# Recognition of a Bacillota nucleotidyl transferase domain by an antibody Fv

The target was a polymerase nucleotidyl transferase domain-containing protein from Bacillota, possibly represented here by a single domain.

Target sequence: MLSIKEIKNTTHKIAPNYPIKRVLLFGSYALGNANELSDVDLLVEFFENPISLFELAGFNEELREALKVSVDTVKLPLKKSSLINIDKVVSLYEQ

Starting Fv: VH: QVQLVQSGAEVKKPGSSVKVSCKASGDTISNLEISWVRQAPGQGLEWMGGIDPKKDLKNYAPKFQDTVTITADKSTNTVYMEMRSLRSEDTAVYYCASLQRFPGGTDAFGPWGQGTLVTVSS VL: QSALTQPASVSGSPGQSITISCTGTSSDVESFYAVSWYQQHPGKAPKLMIFDDSKRPSGVSNRFSGSKSGNTASLTISGLQVEDEADYYCSSETVLRPVIVFGGGTKLTVL

Predicted complex (target, then binder):
Amino acid sequence: MLSIKEIKNTTHKIAPNYPIKRVLLFGSYALGNANELSDVDLLVEFFENPISLFELAGFNEELREALKVSVDTVKLPLKKSSLINIDKVVSLYEQ
Amino acid sequence: QVQLVQSGAEVKKPGSSVKVSCKASGDTISNLEISWVRQAPGQGLEWMGGIDPKKDLKNYAPKFQDTVTITADKSTNTVYMEMRSLRSEDTAVYYCASLQRFPGGTDAFGPWGQGTLVTVSS
Amino acid sequence: QSALTQPASVSGSPGQSITISCTGTSSDVESFYAVSWYQQHPGKAPKLMIFDDSKRPSGVSNRFSGSKSGNTASLTISGLQVEDEADYYCSSETVLRPVIVFGGGTKLTVL
């Protein structure tokens, strides 16, 4: 099972290759109740609006390969109509 | 102003492969994001994947990840979709389409190619 | 099965208004980003009618309007005309994964 430190260090290595402004961790890893089957859940803010689907997919896949777990990447800002519930966040990267 | 013109219809046997071309005019493919969408006879639209030729970034729907390869040739302004290990259920019209980004919004498709019928039968 | 559910068919008479719904049906696929709508006549490529939930591209009649509330998007066609008879598809990018999905499609019949 990954530590938050491992996730943060990996994010710092990969995020600079993309037009990413900041990355926040949420979900089970941020809450401290992740298990070996848990996805890594990320909120990602880009400098571009809208961001290319292919930039987002590239970032997602590069992290998945490095961390060896499934990664979910949710674009910021969240719309008011979003059904995603965010309780706690941990800052992983900010440019 | 951007137009997408696809290669002609193909008839293939099961187990073979097909490579469909999508030639752009009115802009360089380096300024476009091209996706492939298929439609089996009497069925709906199904996104297969796409490419950003400028950065050579590719994204595939999970169903197609292992059998489809999308490539771009900037010198001929053409994107290709190759599907391997064809089965009869792969009989469909295959469209290429440009995925446009609208400021402050999300992506949407337009323009579309005319479609390429690929028939897989013995 | 598509994660975006549309009715299989709808019908209306010339001059009427009709609405086609598009609803996220899988809790595992979660919410969707903004929705786009496509019109497809038989034998033709799809045509973009609505993007970003409610915006029309240049050249699309103002008889076509879109809206979204919660996990359901709607395409409304007012002043229905015979040439509106076609298949209509919604599409969106899923929130948790960078993939695009289409709804199953709706056949509109004008009677």
């Amino acid at each position: 099972m990954l530590s938050i430190k491992e996730i943060k260090n990996t994010t710092h290595k990969i995020a600079p290759n993309y037009p990413i402004k900041r990355v926040l961790l949420f979900g089970s890893y941020a809450l401290g109740n992740a298990n070996e089957l848990s996805d890594v859940d990320l909120l990602v803010e880009f400098f571009e609006n809208p961001i290319s689907l292919f930039e987002l997919a590239g970032f997602n896949e590069e992290l998945r390969e490095a961390l060896k777990v499934s990664v979910d990447t949710v674009k910021l800002p969240l719309k008011k109509s979003s059904l995603i519930n965010i309780d706690k966040v941990v800052s992983l990267y900010e440019q | 102003q951007v137009q997408l013109v696809q290669s002609g219809a193909e008839v293939k046997k099961p187990g073979s492969s097909v490579k469909v071309s999508c030639k752009a005019s009115g802009d360089t493919i380096s300024n476009l994001e091209i996706s492939w969408v298929r439609q089996a006879p009497g069925q709906g639209l199904e996104w297969m994947g796409g490419i950003d030729p400028k950065k050579d970034l590719k994204n595939y729907a999970p169903k197609f990840q292992d059998t489809v390869t999308i490539t771009a040739d900037k010198s001929t302004n053409t994107v290709y979709m190759e599907m391997r290990s064809l089965r009869s259920e792969d009989t469909a019209v295959y469209y290429c389409a440009s995925l446009q980004r609208f400021p402050g919004g999300t992506d949407a498709f337009g323009p579309w190619g005319q479609g390429t019928l690929v028939t897989v039968s013995s | 099965q598509s994660a975006l559910t549309q009715p299989a068919s709808v019908s209306g008479s010339p001059g009427q208004s009709i609405t086609i719904s598009c609803t996220g049906t899988s809790s595992d696929v979660e919410s969707f980003y903004a929705v786009s709508w496509y019109q497809q006549h038989p034998g033709k490529a799809p045509k973009l009618m609505i993007f970003d939930d409610s915006k029309r591209p240049s050249g699309v009649s103002n008889r076509f309007s879109g809206s979204k509330s919660g996990n359901t998007a709607s395409l409304t066609i007012s002043g229905l005309q015979v040439e509106d008879e076609a298949d209509y598809y919604c599409s969106s990018e899923t929130v948790l994964r960078p993939v695009i999905v289409f709804g199953g499609g709706t056949k509109l019949t004008v009677l």

The site comprised a loop (Glu48 to Ser52), a helix displaying Leu53 and Phe54, and a strand running from Val71 to Lys75. The antibody's heavy chain lay mainly against the loop and helix, while its light chain bridged helix and strand. Residues are numbered sequentially along each chain, and those not marked heavy or light belong to the target.

All structures and outcomes were model-based predictions, untested by experiment. Each mutant was built from the current lead, the best design so far, and compared with it.

## 1. Heavy Ile51 and light Tyr33

With heavy isoleucine 51 to valine and light tyrosine 33 to leucine, the mutant ranked far below the current lead in predicted binding. Heavy residue 51 only grazed Phe54 in either form. Light Tyr33 had rested against Lys75 and hydrogen-bonded to its backbone, whereas leucine, lacking a polar group, scarcely reached it. That loss was the more visible cause, although the substitutions were not separated.

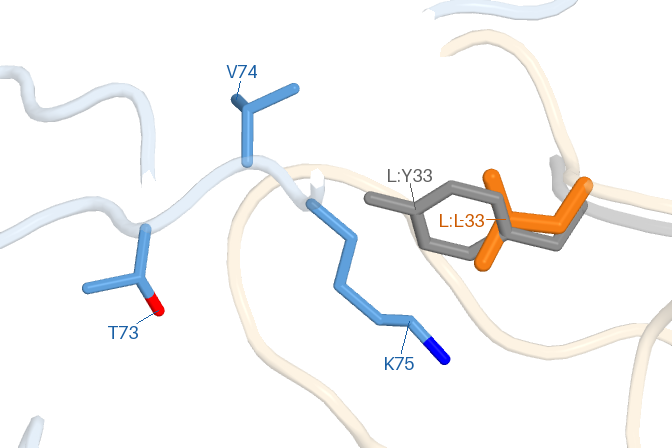
Light tyrosine 33 to leucine near Val74 and Lys75, with the old side chain gray, the new one orange and target residues blue. Dashes in these pictures mark polar contacts in a single prediction; the text follows the consensus of the predictions, so the two can differ.

## 2. Light Ala34 and Pro98

For light alanine 34 to tyrosine with light proline 98 to phenylalanine, the computed verdict was strongly unfavorable. The tyrosine settled against Lys79, and the phenylalanine kept proline's contacts with Leu56 and Ala57 while adding Leu53, Asn60 and Thr73. These gains did not explain the result; crowding or the loss of proline's backbone constraint may have outweighed them.

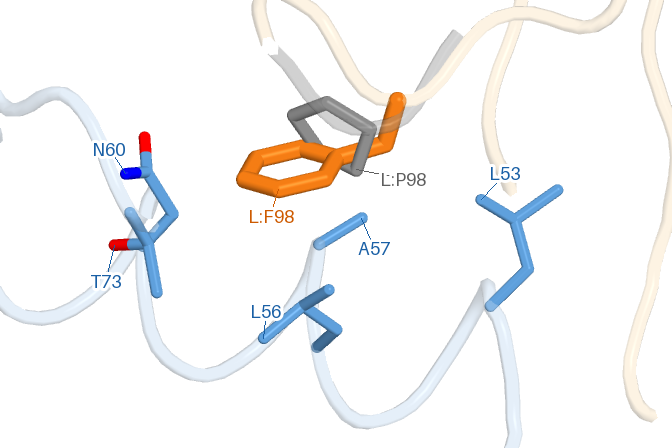
Light proline 98 to phenylalanine near Leu53, Leu56, Ala57, Asn60 and Thr73.

## 3. Light Asp52 and Pro98

The predicted effect of light aspartate 52 to glutamate with light proline 98 to threonine was strongly negative. The longer acid lost the salt bridge to Lys79, which light Asp53 took over. Threonine retained Leu56 but not Ala57. Both proline replacements fared badly, suggesting that its ring suited this loop, but neither was tested alone.

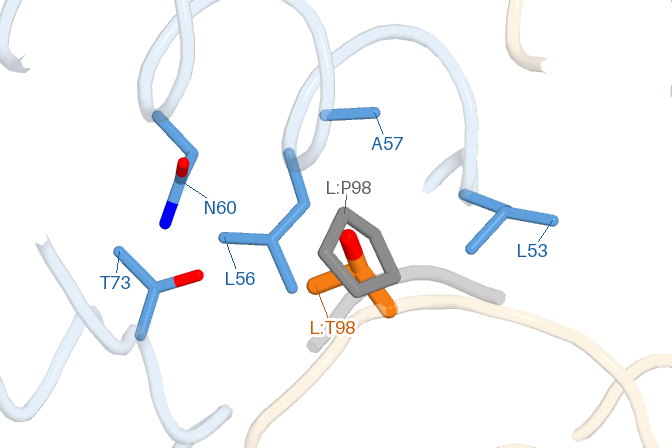
Light proline 98 to threonine near Leu56 and Ala57.

## 4. Heavy Arg101

With heavy arginine 101 to lysine, the mutant ranked alongside the current lead in predicted binding and was not retained. Arginine had lain against Pro50 and Ser52, and lysine kept only Pro50. Another long, cationic side chain apparently sufficed beside this loop.

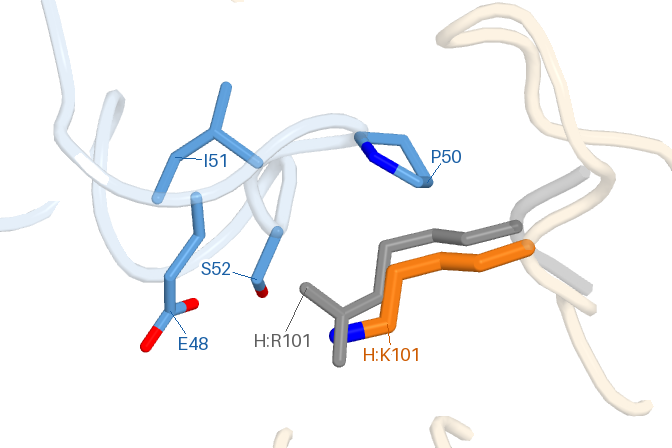
Heavy arginine 101 to lysine near Glu48, Pro50 and Ser52.

## 5. Heavy Gly50 and light Leu96

For heavy glycine 50 to proline with light leucine 96 to phenylalanine, the computed verdict was strongly unfavorable. Previously, the glycine had skirted Phe54, and the leucine had contacted Asp72 while pairing its backbone with that of Thr73. The mutant could not be placed reliably on the target. Proline may have distorted the heavy-chain strand, but neither substitution could be singled out.

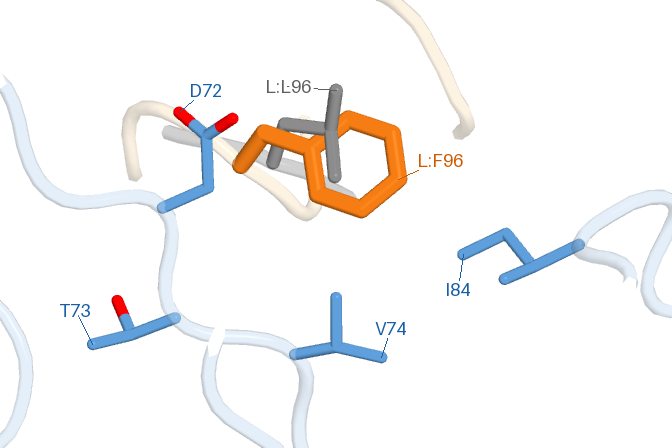
Light leucine 96 to phenylalanine, overlaid on the earlier design's pose near Asp72, Thr73 and Val74.

## 6. Light Tyr33

The effect of light tyrosine 33 to serine on predicted binding was negative. Serine lost both the packing against Lys75 and the hydrogen bond to its backbone, and merely brushed Lys79. A new contact between light Pro98 and Leu53 did not compensate. A hydroxyl apparently needed the ring's reach to be useful here.

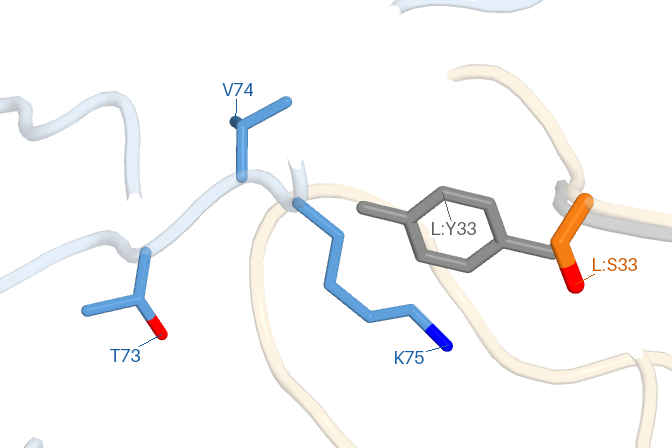
Light tyrosine 33 to serine near Thr73, Val74 and Lys75.

## 7. Light Tyr33

With light tyrosine 33 to glutamine, the mutant ranked below the current lead in predicted binding. Although longer than serine and able to donate hydrogen bonds, glutamine made only glancing contact with Lys75 and Lys79. All three replacements suggested that the position required both a flat surface against the lysine and a well-placed donor.

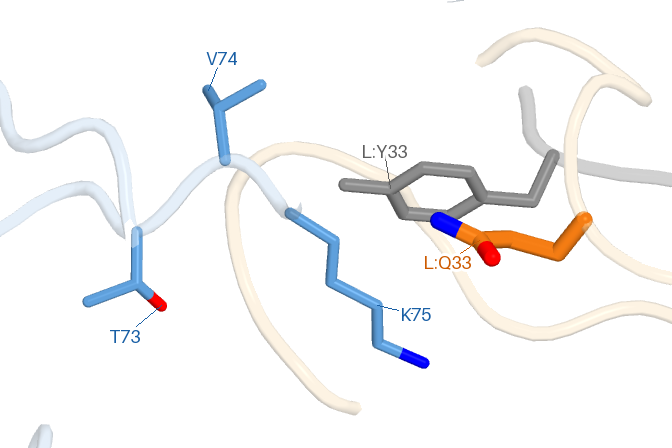
Light tyrosine 33 to glutamine near Thr73, Val74 and Lys75.

## 8. Heavy Gly105 and light Glu93

For heavy glycine 105 to aspartate with light glutamate 93 to tryptophan, the computed verdict was neutral, and neither was retained. Tryptophan gave up glutamate's salt bridge to Lys75 but kept Leu53 and reached Phe54. The new aspartate paired with Lys75 instead, perhaps offsetting the loss. Light Tyr33 replaced light Ile100 against Leu53, and light Arg97 came near the like-charged Arg64.

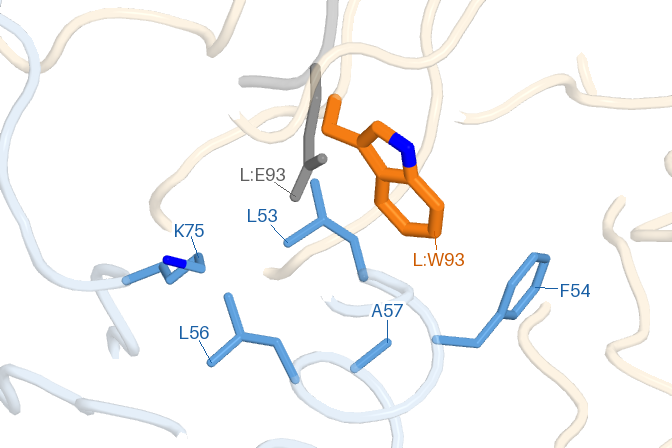
Light glutamate 93 to tryptophan near Leu53, Phe54 and Lys75.

## 9. Heavy Gly104

The predicted effect of heavy glycine 104 to proline was neutral, leaving the current lead in place. Glycine had lightly brushed Asn49 and Pro50, and proline brushed only Asn49. This edge of the interface seemed to tolerate a stiffer backbone without profiting from it.

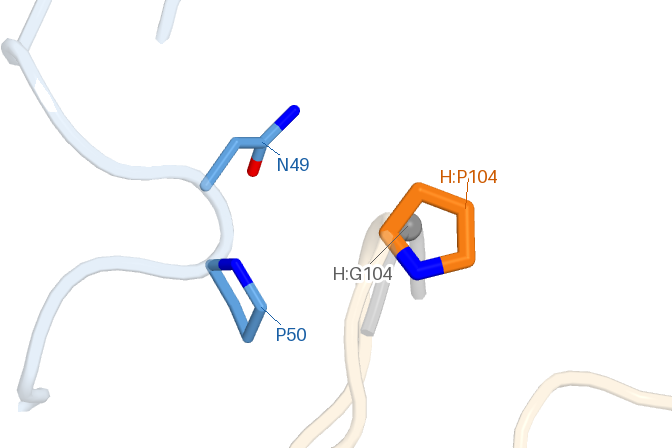
Heavy glycine 104 to proline near Asn49 and Pro50.

## 10. Heavy Gly105

With heavy glycine 105 to serine, the mutant ranked level with the current lead in predicted binding and was set aside. Serine added a faint contact with Asn49 to glycine's faint contact with Pro50, but its hydroxyl found no partner on the target.

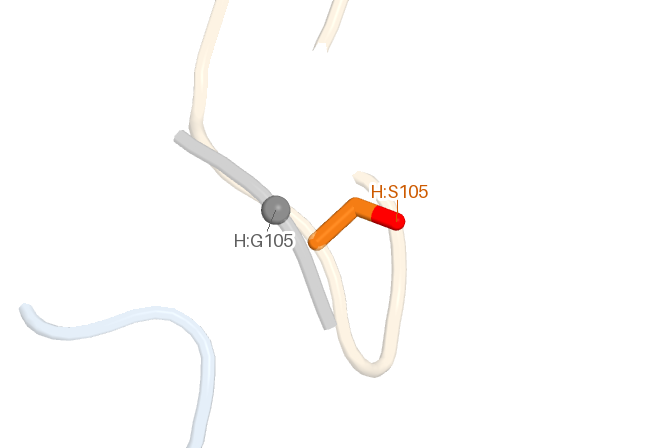
Heavy glycine 105 to serine, with no target residue close enough to be drawn.

## 11. Light Leu96

For light leucine 96 to tyrosine, the computed verdict was favorable, and the mutant became the current lead. Tyrosine preserved the backbone hydrogen bond with Thr73 and the contact with Asp72, while extending onto Val74. Its broad ring probably covered more of the strand's nonpolar surface. The similarly shaped phenylalanine of mutant 5 may therefore have been let down by the accompanying proline.

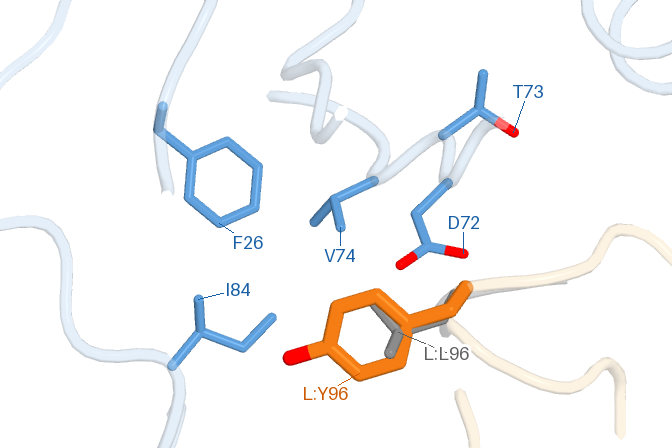
Light leucine 96 to tyrosine near Phe26, Asp72, Val74 and Ile84.

## 12. Heavy Asp107

The effect of heavy aspartate 107 to tyrosine on predicted binding was positive, and the substitution joined light Tyr96 in the current lead. Aspartate had hardly reached Ile51 and Leu53. Tyrosine packed against Pro50 and Leu53 and hydrogen-bonded to Lys75 and the Ile51 backbone, although light Pro98 lost contact with Asn60. A ring with a polar tip presumably matched this mixed surface better than a short acid.

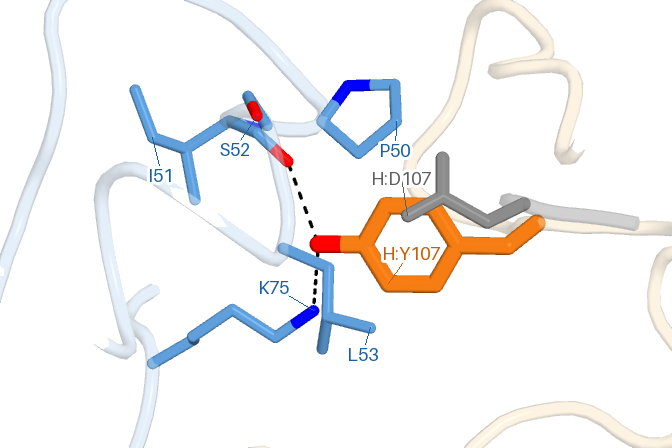
Heavy aspartate 107 to tyrosine near Pro50, Ile51, Leu53 and Lys75.

## 13. Heavy Arg101 and light Tyr96

With heavy arginine 101 to methionine and light tyrosine 96 to glutamine, the mutant ranked far below the current lead in predicted binding. Methionine still lay against Pro50 and Ser52 but lacked the salt bridge to Glu48 and the hydrogen bond to the Pro50 backbone that arginine made in this lead. Glutamine kept the Thr73 backbone pairing but lost Asp72 and Val74. Heavy Tyr107 also exchanged its bond to Lys75 for one to the Leu53 backbone. Either substitution could have been responsible.

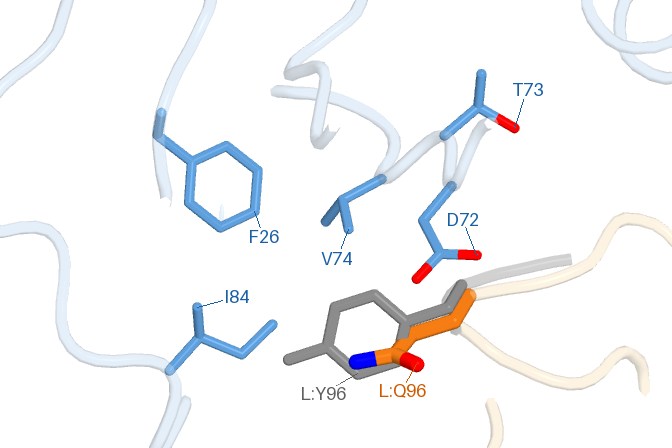
Light tyrosine 96 to glutamine near Asp72, Thr73 and Val74.

## 14. Heavy Gly104

For heavy glycine 104 to serine, the computed verdict was neutral, and glycine was kept. Both residues only skimmed Asn49, and a new hydrogen bond from heavy Tyr107 to the Leu53 backbone brought no evident benefit. As with proline, the position appeared permissive.

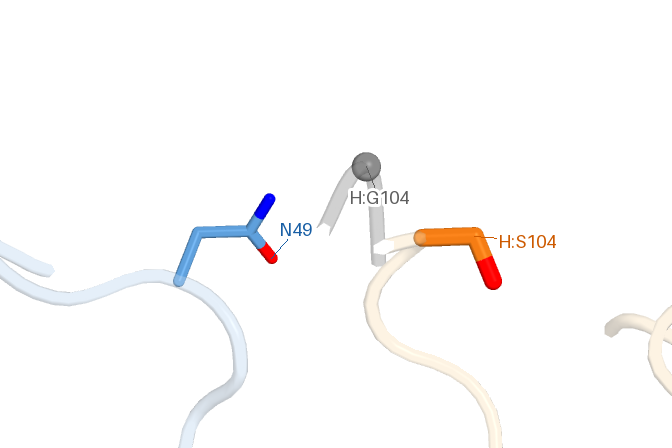
Heavy glycine 104 to serine near Asn49.

## 15. Heavy Ile34 and Phe102

The predicted effect of heavy isoleucine 34 to lysine with heavy phenylalanine 102 to glutamine was strongly negative. Heavy residue 34 remained marginal to Phe54, and heavy residue 102 lost only a slight contact with Pro50. Elsewhere, heavy Leu99 parted from Leu53, heavy Tyr107 from Lys75, and light Arg97 from Asp39. Position 34 usually faces the domain core, so a charge there may have unsettled the loops, though it was not tested alone.

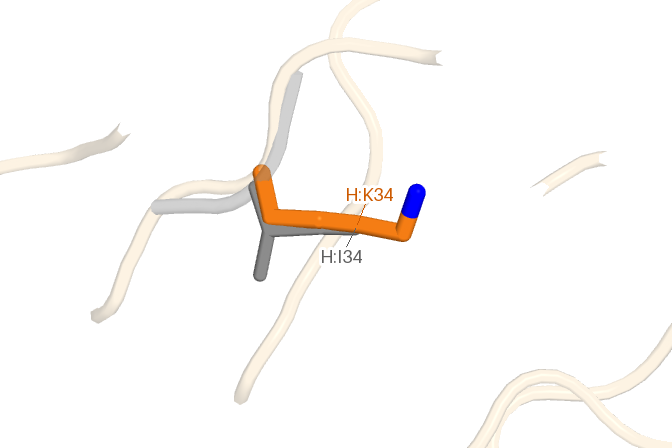
Heavy isoleucine 34 to lysine, with no target residue close enough to be drawn.

## 16. Heavy Asp52 and light Arg97

With heavy aspartate 52 to phenylalanine and light arginine 97 to lysine, the mutant ranked above the current lead in predicted binding, and both were retained. Phenylalanine extended aspartate's contact with Phe54 to Ser52 and Glu55, and removed a negative charge near that glutamate. Lysine kept the salt bridge to Asp72 and the hydrogen bond to the Val71 backbone, trading the Asp39 salt bridge for a hydrogen bond to Ser70. Light Pro98 regained Asn60, while heavy Lys55 lost its packing against Glu55 but remained ion-paired with it. The credit could not be divided between the substitutions.

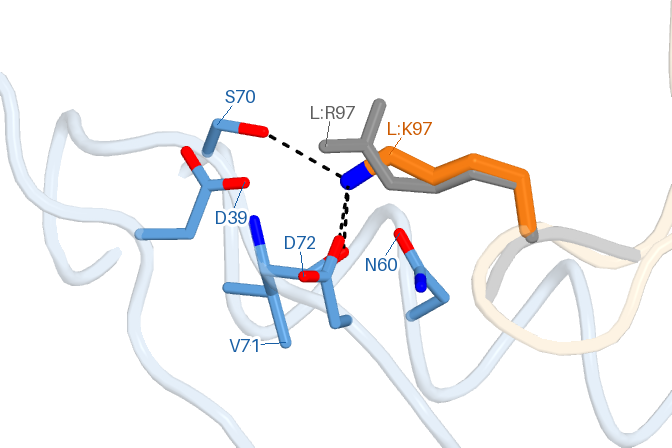
Light arginine 97 to lysine near Asp39, Ser70, Val71 and Asp72.

## The resulting design

Mutant 16 was the best overall, carrying heavy Phe52 and Tyr107 with light Tyr96 and Lys97. Its predicted binding far exceeded that of the starting Fv, and its interface was modelled with confidence.

Final Fv: VH: QVQLVQSGAEVKKPGSSVKVSCKASGDTISNLEISWVRQAPGQGLEWMGGIFPKKDLKNYAPKFQDTVTITADKSTNTVYMEMRSLRSEDTAVYYCASLQRFPGGTYAFGPWGQGTLVTVSS VL: QSALTQPASVSGSPGQSITISCTGTSSDVESFYAVSWYQQHPGKAPKLMIFDDSKRPSGVSNRFSGSKSGNTASLTISGLQVEDEADYYCSSETVYKPVIVFGGGTKLTVL

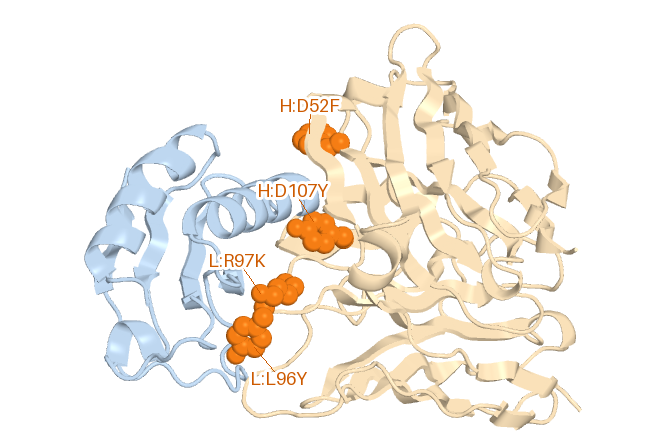
The final complex, with the target pale blue, the binder pale orange and side chains that differ from the start as orange spheres.

## What the target asked of a binder

The predictions favored nonpolar cover for the helix. Leu53 was enclosed by heavy Trp47, Leu99 and Tyr107 with light Ile100, and Phe54 was met by heavy Phe52 and Leu57. On mixed surfaces they favored tyrosine: light Tyr33 at Lys75, heavy Tyr107 between the loop and Lys75, and light Tyr96 over Val74, its backbone paired with Thr73.

Complementary charges surrounded this core, with heavy Arg101 at Glu48, heavy Lys55 at Glu55, light Lys97 at Asp72 and light Glu93 at Lys75. Heavy positions 104 and 105 tolerated the substitutions tried but gained nothing.

The clearest change to avoid was replacing light Tyr33. On the weaker evidence of paired substitutions, the predictions also disfavored replacing light Pro98, losing the charge at heavy 101 or the ring at light 96, and introducing proline at heavy 50 or lysine at heavy 34.